# Designing a nanobody against the Clp protease adaptor ClpS

The target was ClpS from a Bacteroidota bacterium, an adaptor that delivers substrates to the ATP-dependent Clp protease. The site considered here comprised a loop rich in aspartates and the neighbouring helices, which carry several aromatic side chains.

Target sequence: MNADYINNPKMDEASSKRGGLNKFLILHNDDFHTFDYVVDALVEVCNHDSAQAEQCAYIAHYKGKCDIKKGRFDKLNVMKQELLEKELIVTIE

Starting nanobody (VHH): QVQLVESGGGSVQAGGSLRLSCAASGRTEGFLYMAWFRQAPGKERENVAVIDWVGGGPYYAESVKGRFTISRDNAKNTVYLQMNSLKPEDTAVYYCAASTAWGSDGRRLEDYQYWGQGTQVTVSS

Backbone model:
Amino acid sequence: MNADYINNPKMDEASSKRGGLNKFLILHNDDFHTFDYVVDALVEVCNHDSAQAEQCAYIAHYKGKCDIKKGRFDKLNVMKQELLEKELIVTIE
Amino acid sequence: QVQLVESGGGSVQAGGSLRLSCAASGRTEGFLYMAWFRQAPGKERENVAVIDWVGGGPYYAESVKGRFTISRDNAKNTVYLQMNSLKPEDTAVYYCAASTAWGSDGRRLEDYQYWGQGTQVTVSS
Repeated sequence: MNADYINNPKMDEASSKRGGLNKFLILHNDDFHTFDYVVDALVEVCNHDSAQAEQCAYIAHYKGKCDIKKGRFDKLNVMKQELLEKELIVTIE
Repeated sequence: QVQLVESGGGSVQAGGSLRLSCAASGRTEGFLYMAWFRQAPGKERENVAVIDWVGGGPYYAESVKGRFTISRDNAKNTVYLQMNSLKPEDTAVYYCAASTAWGSDGRRLEDYQYWGQGTQVTVSS
């Protein structure tokens, strides 16, 4: 095992080149939740700061959906399950 | 803890003007729209004007276009409705409302979670 690929932001790019590991966690809007509820969920589950979470929520509000995280499927799936428990509509694509 | 307090209502002769104010207090982050609605006796509450937080142009009901202007004072957390060329059919209780409904367009009564107590506007002929 090569020690140069863990916990490095550039390792995600290298992993992408070697295996196509880039997936996207997608938040879809609904006509059900409040803006604040969505922002708080993104901060809590996806470790977004407030500004990033607000921007994602605005994009989904006006455009219907927003890419909220990029990464490996297994990491995104944990976030997806947590967001589904909060009754948000999320997909991995 | 959100409170919306309207002011500026009253009686005026047809052709006159009034300016309504709506002061918002409490936790207002997350508002997507603020709006004025009105309800005349025996009629359903109807949307009059809507202001969008991110700079989409305001919306006006057809019956008030060109006569009413909605605006906001960012520093005072206050929304205004300037009502010009008033007609007797503008007589109603006017309500300020705020929406946090993510994914909505801010035009339906059901989009609004916070409401003021209302202020009476009476236009005599």

Every structure and every effect on binding below was computed by a predictive model, not measured. Residues are numbered sequentially along each chain, not by an antibody scheme. Each variant was made from the running best and compared with it, beginning with the starting nanobody, which the model could not place reliably on the target.

## 1. Tryptophan 102 to tyrosine

Binder Trp102, in CDR3, had no contacts that could be trusted in the starting model. Replacing it with tyrosine was predicted to weaken binding. The variant's placement was also uncertain, so no particular interaction explained why the smaller aromatic ring fared worse.

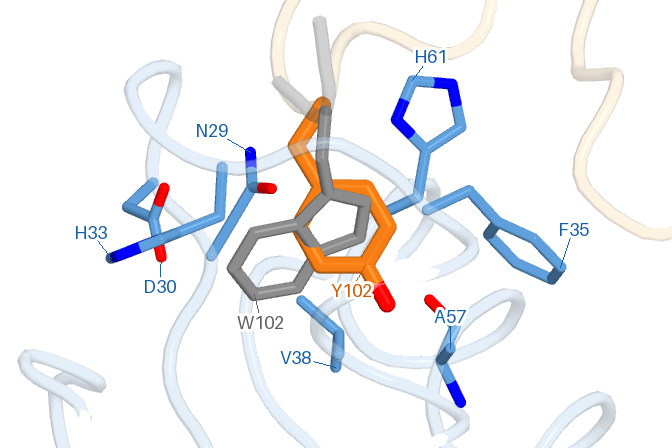
Tryptophan 102 to tyrosine, with the old side chain in gray, the new one in orange, and target residues Asn29, Asp30, His33, Phe35, Val38, Ala57 and His61 in blue. These views use one predicted model apiece and draw its polar contacts as dashes; a bond that most other predictions lack is treated as absent in the text.

## 2. Serine 104 to glutamate

This replacement put a negative charge at binder Ser104, a CDR3 residue whose partners were unknown. The calculation disfavored it. Extra negative charge might suit an acidic site poorly, but without a dependable pose that remained a guess.

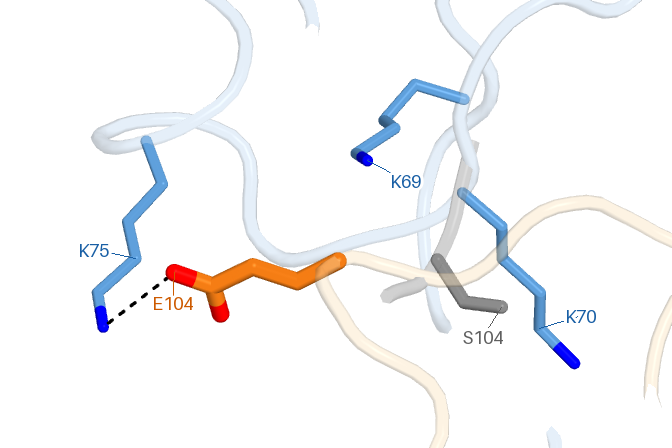
Serine 104 to glutamate, with the old binder laid onto the new pose and target Lys69, Lys70 and Lys75 drawn.

## 3. Tryptophan 102 to arginine

Binder Trp102, still without defined contacts, was exchanged for a flexible, positively charged arginine. The variant was predicted to bind worse. It found no convincing position on the target, although this result and the tyrosine result together hinted that the indole ring itself was useful.

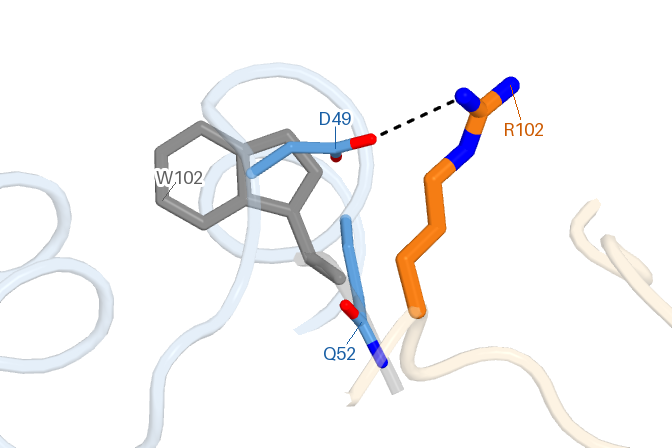
Tryptophan 102 to arginine, with the old binder superposed on the new pose beside target Asp49 and Gln52.

## 4. Glycine 103 to glutamine

Binder Gly103 in CDR3, with no assignable partners, received a polar glutamine side chain. By the model, this variant was less likely to bind. The docking stayed unresolved, so contacts offered no explanation.

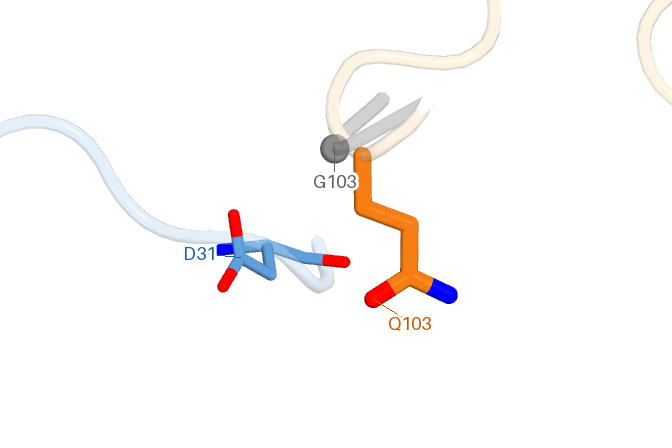
Glycine 103 to glutamine, with the old binder laid onto the new pose and target Asp31 drawn.

## 5. Serine 104 to leucine

Here the small, polar Ser104 of the binder, its contacts still unknown, became a hydrophobic leucine. The replacement was predicted to weaken binding, and the starting design remained the running best. No reliable pose emerged. Since glutamate and leucine are both larger than serine, size was one possible cause.

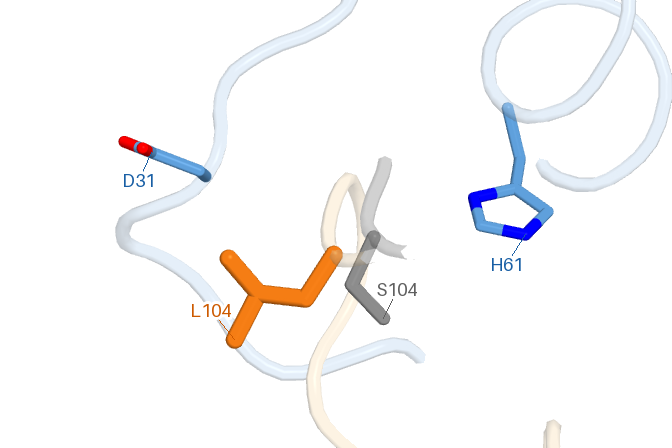
Serine 104 to leucine, shown with target Asp31 and His61.

## 6. Proline 58 to threonine

Binder Pro58, in CDR2, had no established contacts when it was changed to threonine. This variant was predicted to bind better and became the running best. Thr58 made no consistent contact with the target, so the benefit was probably indirect. Removing proline frees the backbone and restores an amide hydrogen, which may have let CDR2 settle differently.

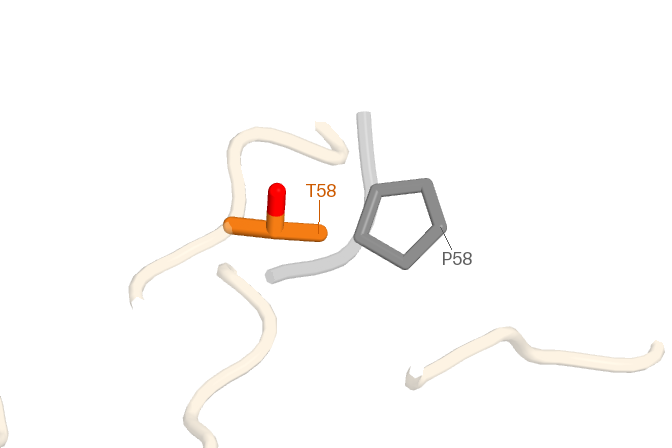
Proline 58 to threonine, with no target residue near enough to be drawn.

## 7. Threonine 100 to alanine

In the running best, binder Thr100 in CDR3 formed a backbone-to-backbone hydrogen bond with target Phe35. Trimming it to alanine was predicted to strengthen binding greatly, and the replacement was carried forward.

Ala100 kept that hydrogen bond and also rested against target Thr34. Where main chains approach this closely, a methyl group plausibly fits more easily than a branched side chain with a hydroxyl to satisfy.

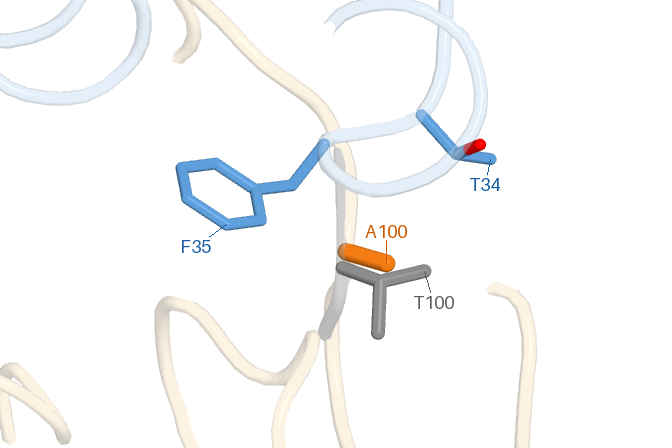
Threonine 100 to alanine, shown with target Thr34 and Phe35.

## 8. Glycine 30 to proline

Binder Gly30, in CDR1, only grazed target Phe35 and Asp36. Proline in its place was strongly disfavored by the calculation. Pro30 brushed target Tyr58 instead, and binder Glu29 now lay near the like-charged target Asp36. The rigid ring may have reshaped a loop that relied on glycine's flexibility, bringing the acids together.

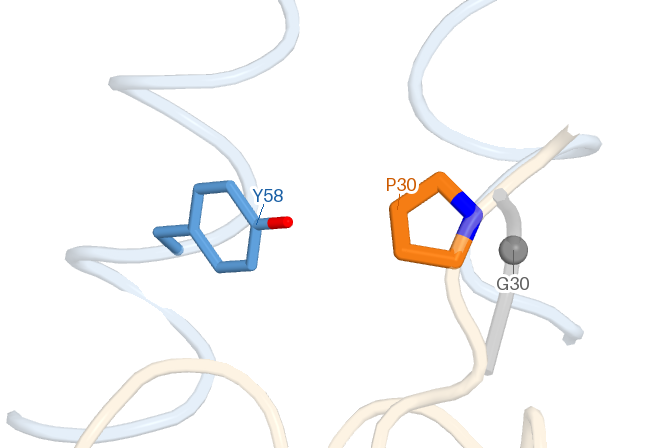
Glycine 30 to proline, with the old binder superposed on the new pose and target Tyr58 drawn.

## 9. Glycine 103 to leucine

The backbone of binder Gly103 now formed hydrogen bonds with the backbone of target Asp30 and with target His61. With leucine there, the nanobody was predicted to bind far worse. The model could no longer place it with confidence. As perhaps with glutamine earlier, the side chain may have lacked room or prevented a backbone shape that glycine adopts easily.

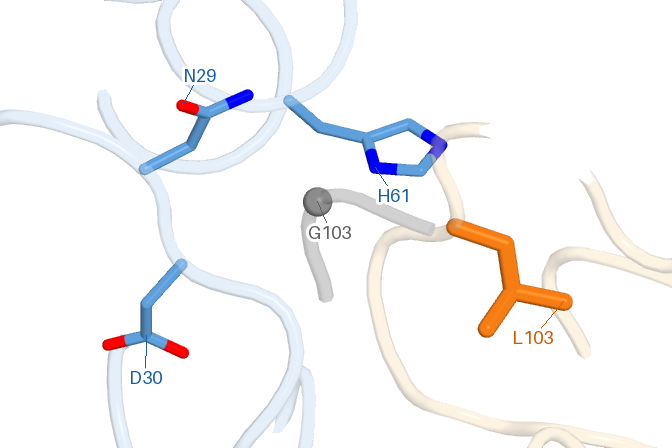
Glycine 103 to leucine, with the variant laid onto the earlier design's pose beside target Asn29, Asp30 and His61.

## 10. Tryptophan 102 to histidine

Binder Trp102 was by now nestled among target Leu27, His28, Asn29, Asp30, Phe35, Val38, Ala57, Ala60 and His61. It also hydrogen-bonded to the backbone of target Ala57, and its main chain paired with that of target His33. Changing it to histidine was predicted to weaken binding sharply.

His102 retained those hydrogen bonds and added a backbone bond with target Asp31, but lost the packing against target Leu27, His28 and Asp30. The smaller ring apparently left the pocket underfilled. A need for the indole's size and shape would also fit the tyrosine and arginine results.

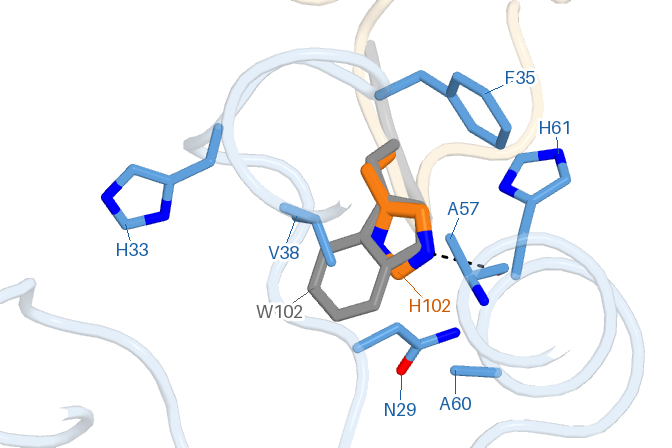
Tryptophan 102 to histidine, among target Asn29, His33, Phe35, Val38, Ala57, Ala60 and His61.

## 11. Glycine 30 to aspartate

Binder Gly30, in light contact with target Phe35 and Asp36, was replaced by aspartate. The variant was less likely to bind, by the model. Asp30 of the binder pressed against target Asp36, putting negative charges side by side. Repulsion probably contributed, and the proline result suggested that losing glycine's flexibility carried its own cost.

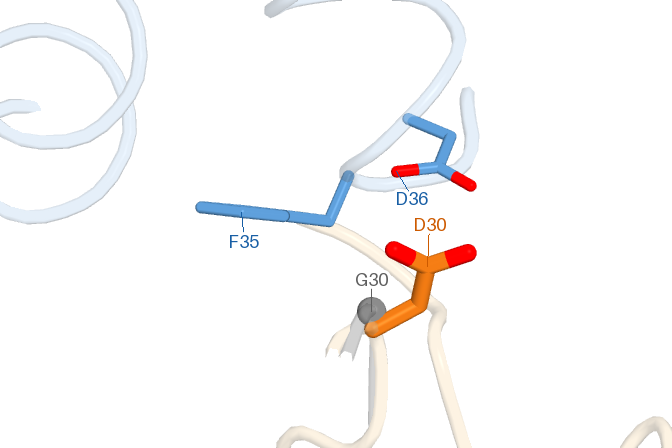
Glycine 30 to aspartate, shown with target Phe35 and Asp36.

## 12. Arginine 108 to aspartate

This replacement reversed the charge of binder Arg108, a CDR3 residue in marginal contact with target Asp31. The calculation disfavored it. Asp108 had no lasting contact with the target. Because charges act over a distance, even a loosely placed arginine may have been attracted to the acidic loop, where aspartate would be repelled.

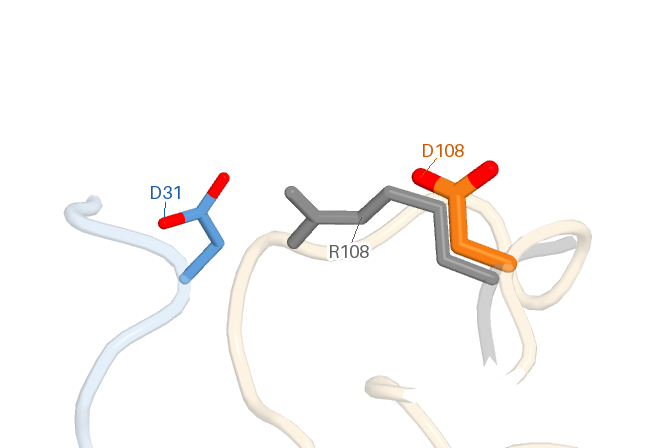
Arginine 108 to aspartate, shown with target Asp31.

## 13. Glutamate 29 to valine

Binder Glu29 in CDR1, which just reached target Tyr58, became valine. The variant was predicted to bind worse. Val29 made only glancing contact with target Asp36 and Glu54. These contacts did not explain the result, since removing a negative charge near acidic residues might have been expected to help.

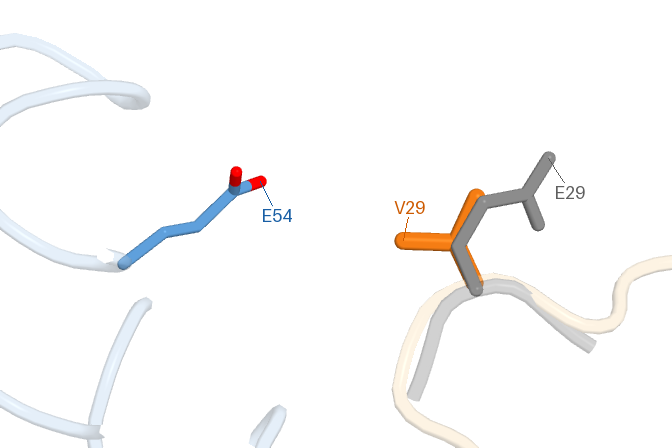
Glutamate 29 to valine, shown with target Glu54.

## 14. Glycine 55 to leucine

Binder Gly55, in CDR2, made faint contact with target Tyr62. Leucine at this position was predicted to strengthen binding, and the variant became the running best. Leu55 lay against the same tyrosine, turning a near miss into proper packing. The gain likely came from covering an aromatic surface with a nonpolar side chain.

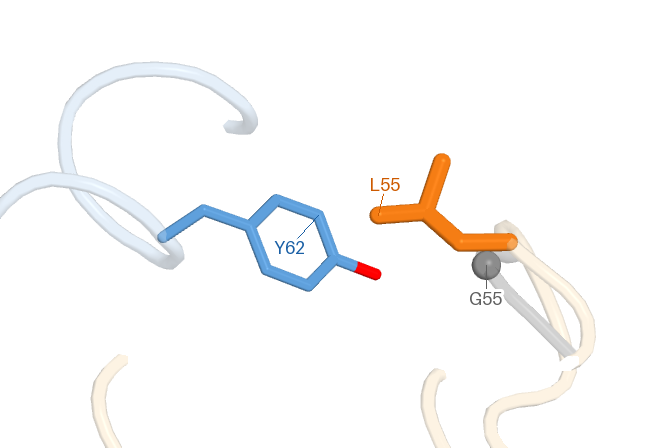
Glycine 55 to leucine, shown with target Tyr62.

## 15. Glycine 103 to asparagine

In the new running best, binder Gly103 hydrogen-bonded through its backbone to target His61. Replacing it with asparagine made the nanobody far less likely to bind, by the model. The pose became unreliable. Asparagine often tolerates backbone angles typical of glycine, so the result suggested either a lack of space or an unusually demanding turn.

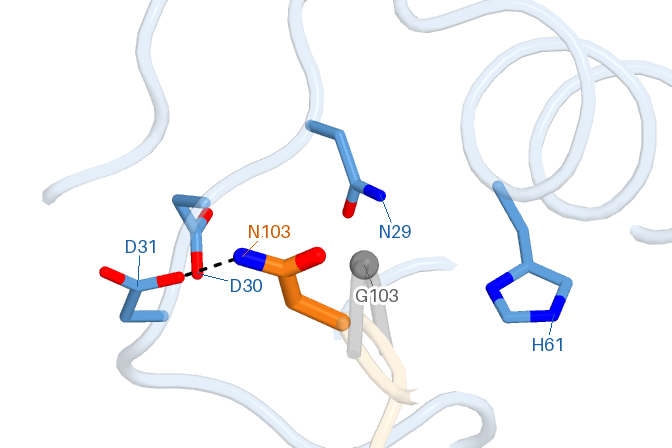
Glycine 103 to asparagine, with the variant superposed on the earlier design's pose beside target Asn29, Asp30, Asp31 and His61.

## 16. Alanine 101 to leucine

Binder Ala101 in CDR3, which skimmed target His33 and His61, was enlarged to leucine. The calculation favored the replacement, and it was kept. Leu101 packed against target Asp31 and Phe32, while binder Ala100 lost its packing with target Thr34. Reaching the hydrophobic phenylalanine presumably outweighed that loss.

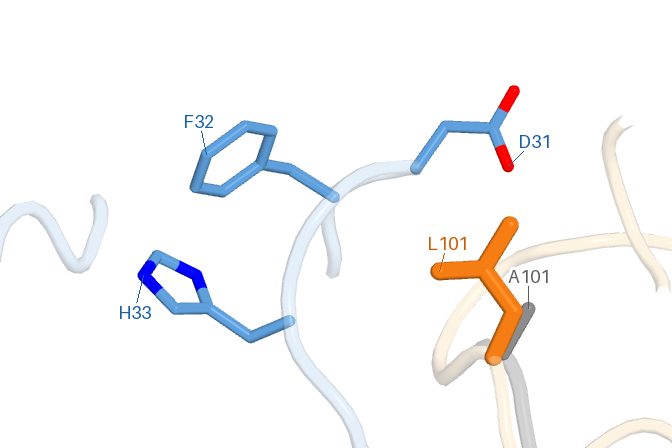
Alanine 101 to leucine, shown with target Asp31, Phe32 and His33.

## 17. Leucine 32 to tryptophan

Binder Leu32, in CDR1, sat against target Phe35, Tyr58 and His61. The tryptophan variant was predicted to bind much worse. It had no trustworthy pose from which to read new contacts. Leucine probably already filled the space between those rings, leaving too little for an indole.

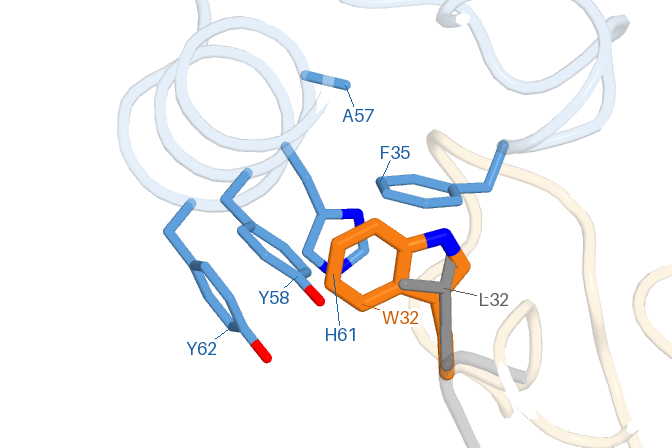
Leucine 32 to tryptophan, among target Phe35, Ala57, Tyr58, His61 and Tyr62.

## 18. Glycine 103 to phenylalanine

Binder Gly103, its backbone still bonded to target His61, was given an aromatic phenylalanine side chain. This was predicted to weaken binding severely. The placement again became uncertain. With polar, aliphatic and aromatic replacements all disfavored, the simplest inference was that this position suited having no side chain.

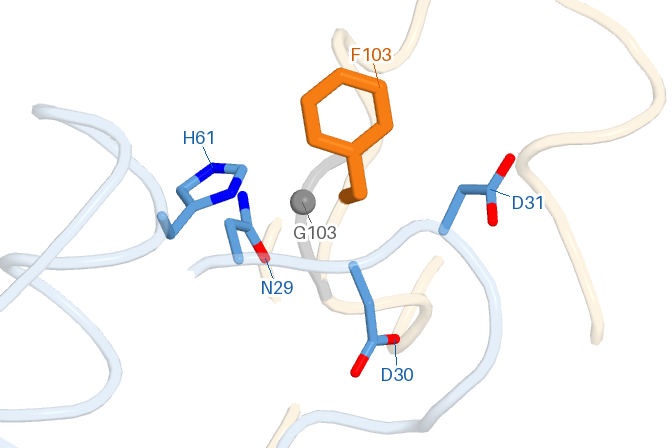
Glycine 103 to phenylalanine, shown with target Asn29, Asp30, Asp31 and His61.

## The overall best design

The best design combined proline 58 to threonine, threonine 100 to alanine, glycine 55 to leucine and alanine 101 to leucine. It was predicted to bind far better than the starting nanobody, and its interface was modelled with confidence.

Final sequence: QVQLVESGGGSVQAGGSLRLSCAASGRTEGFLYMAWFRQAPGKERENVAVIDWVLGGTYYAESVKGRFTISRDNAKNTVYLQMNSLKPEDTAVYYCAASALWGSDGRRLEDYQYWGQGTQVTVSS

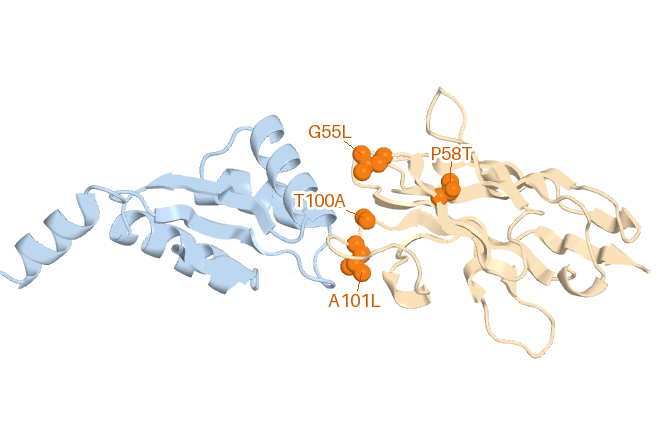
The whole final complex, with the target in pale blue, the binder in pale orange and the side chains that differ from the start as orange spheres.

## What this target wants from a binder

The predictions favored an interface centred on binder residues 100 to 103. Trp102 filled the pocket between the target's loop and helices, while the backbones of Ala100, Trp102 and Gly103 hydrogen-bonded to target Phe35, His33 and His61, respectively. The preferred pattern was a small side chain at 100, a larger hydrophobic one at 101 to reach target Phe32, tryptophan at 102 and glycine at 103.

On the target's aromatic surface, the model favored medium-sized aliphatic side chains. Binder Leu32 met target Phe35, Tyr58 and His61, and binder Leu55 covered target Tyr62. Binder Val54 packed alongside, and binder Tyr33 and Asp52 hydrogen-bonded to target His61 and Tyr62, respectively, though none of these was varied. Threonine was preferred to proline at binder position 58 despite lacking a stable contact.

Positive charge appeared to suit the acidic rim. In the final model, binder Arg27 formed a salt bridge with target Asp36, and binder Arg108 with target Asp31, although only Arg108 was tested. Binder Asp111 remained near target Asp31, a possible repulsion left unexplored.

The predictions argued most strongly against replacing binder Trp102, adding a side chain at 103, enlarging Leu32 to tryptophan or putting proline at 30. They also favored keeping binder Glu29 and Ser104, and avoiding aspartate at positions 30 and 108, close to the target's own acidic residues.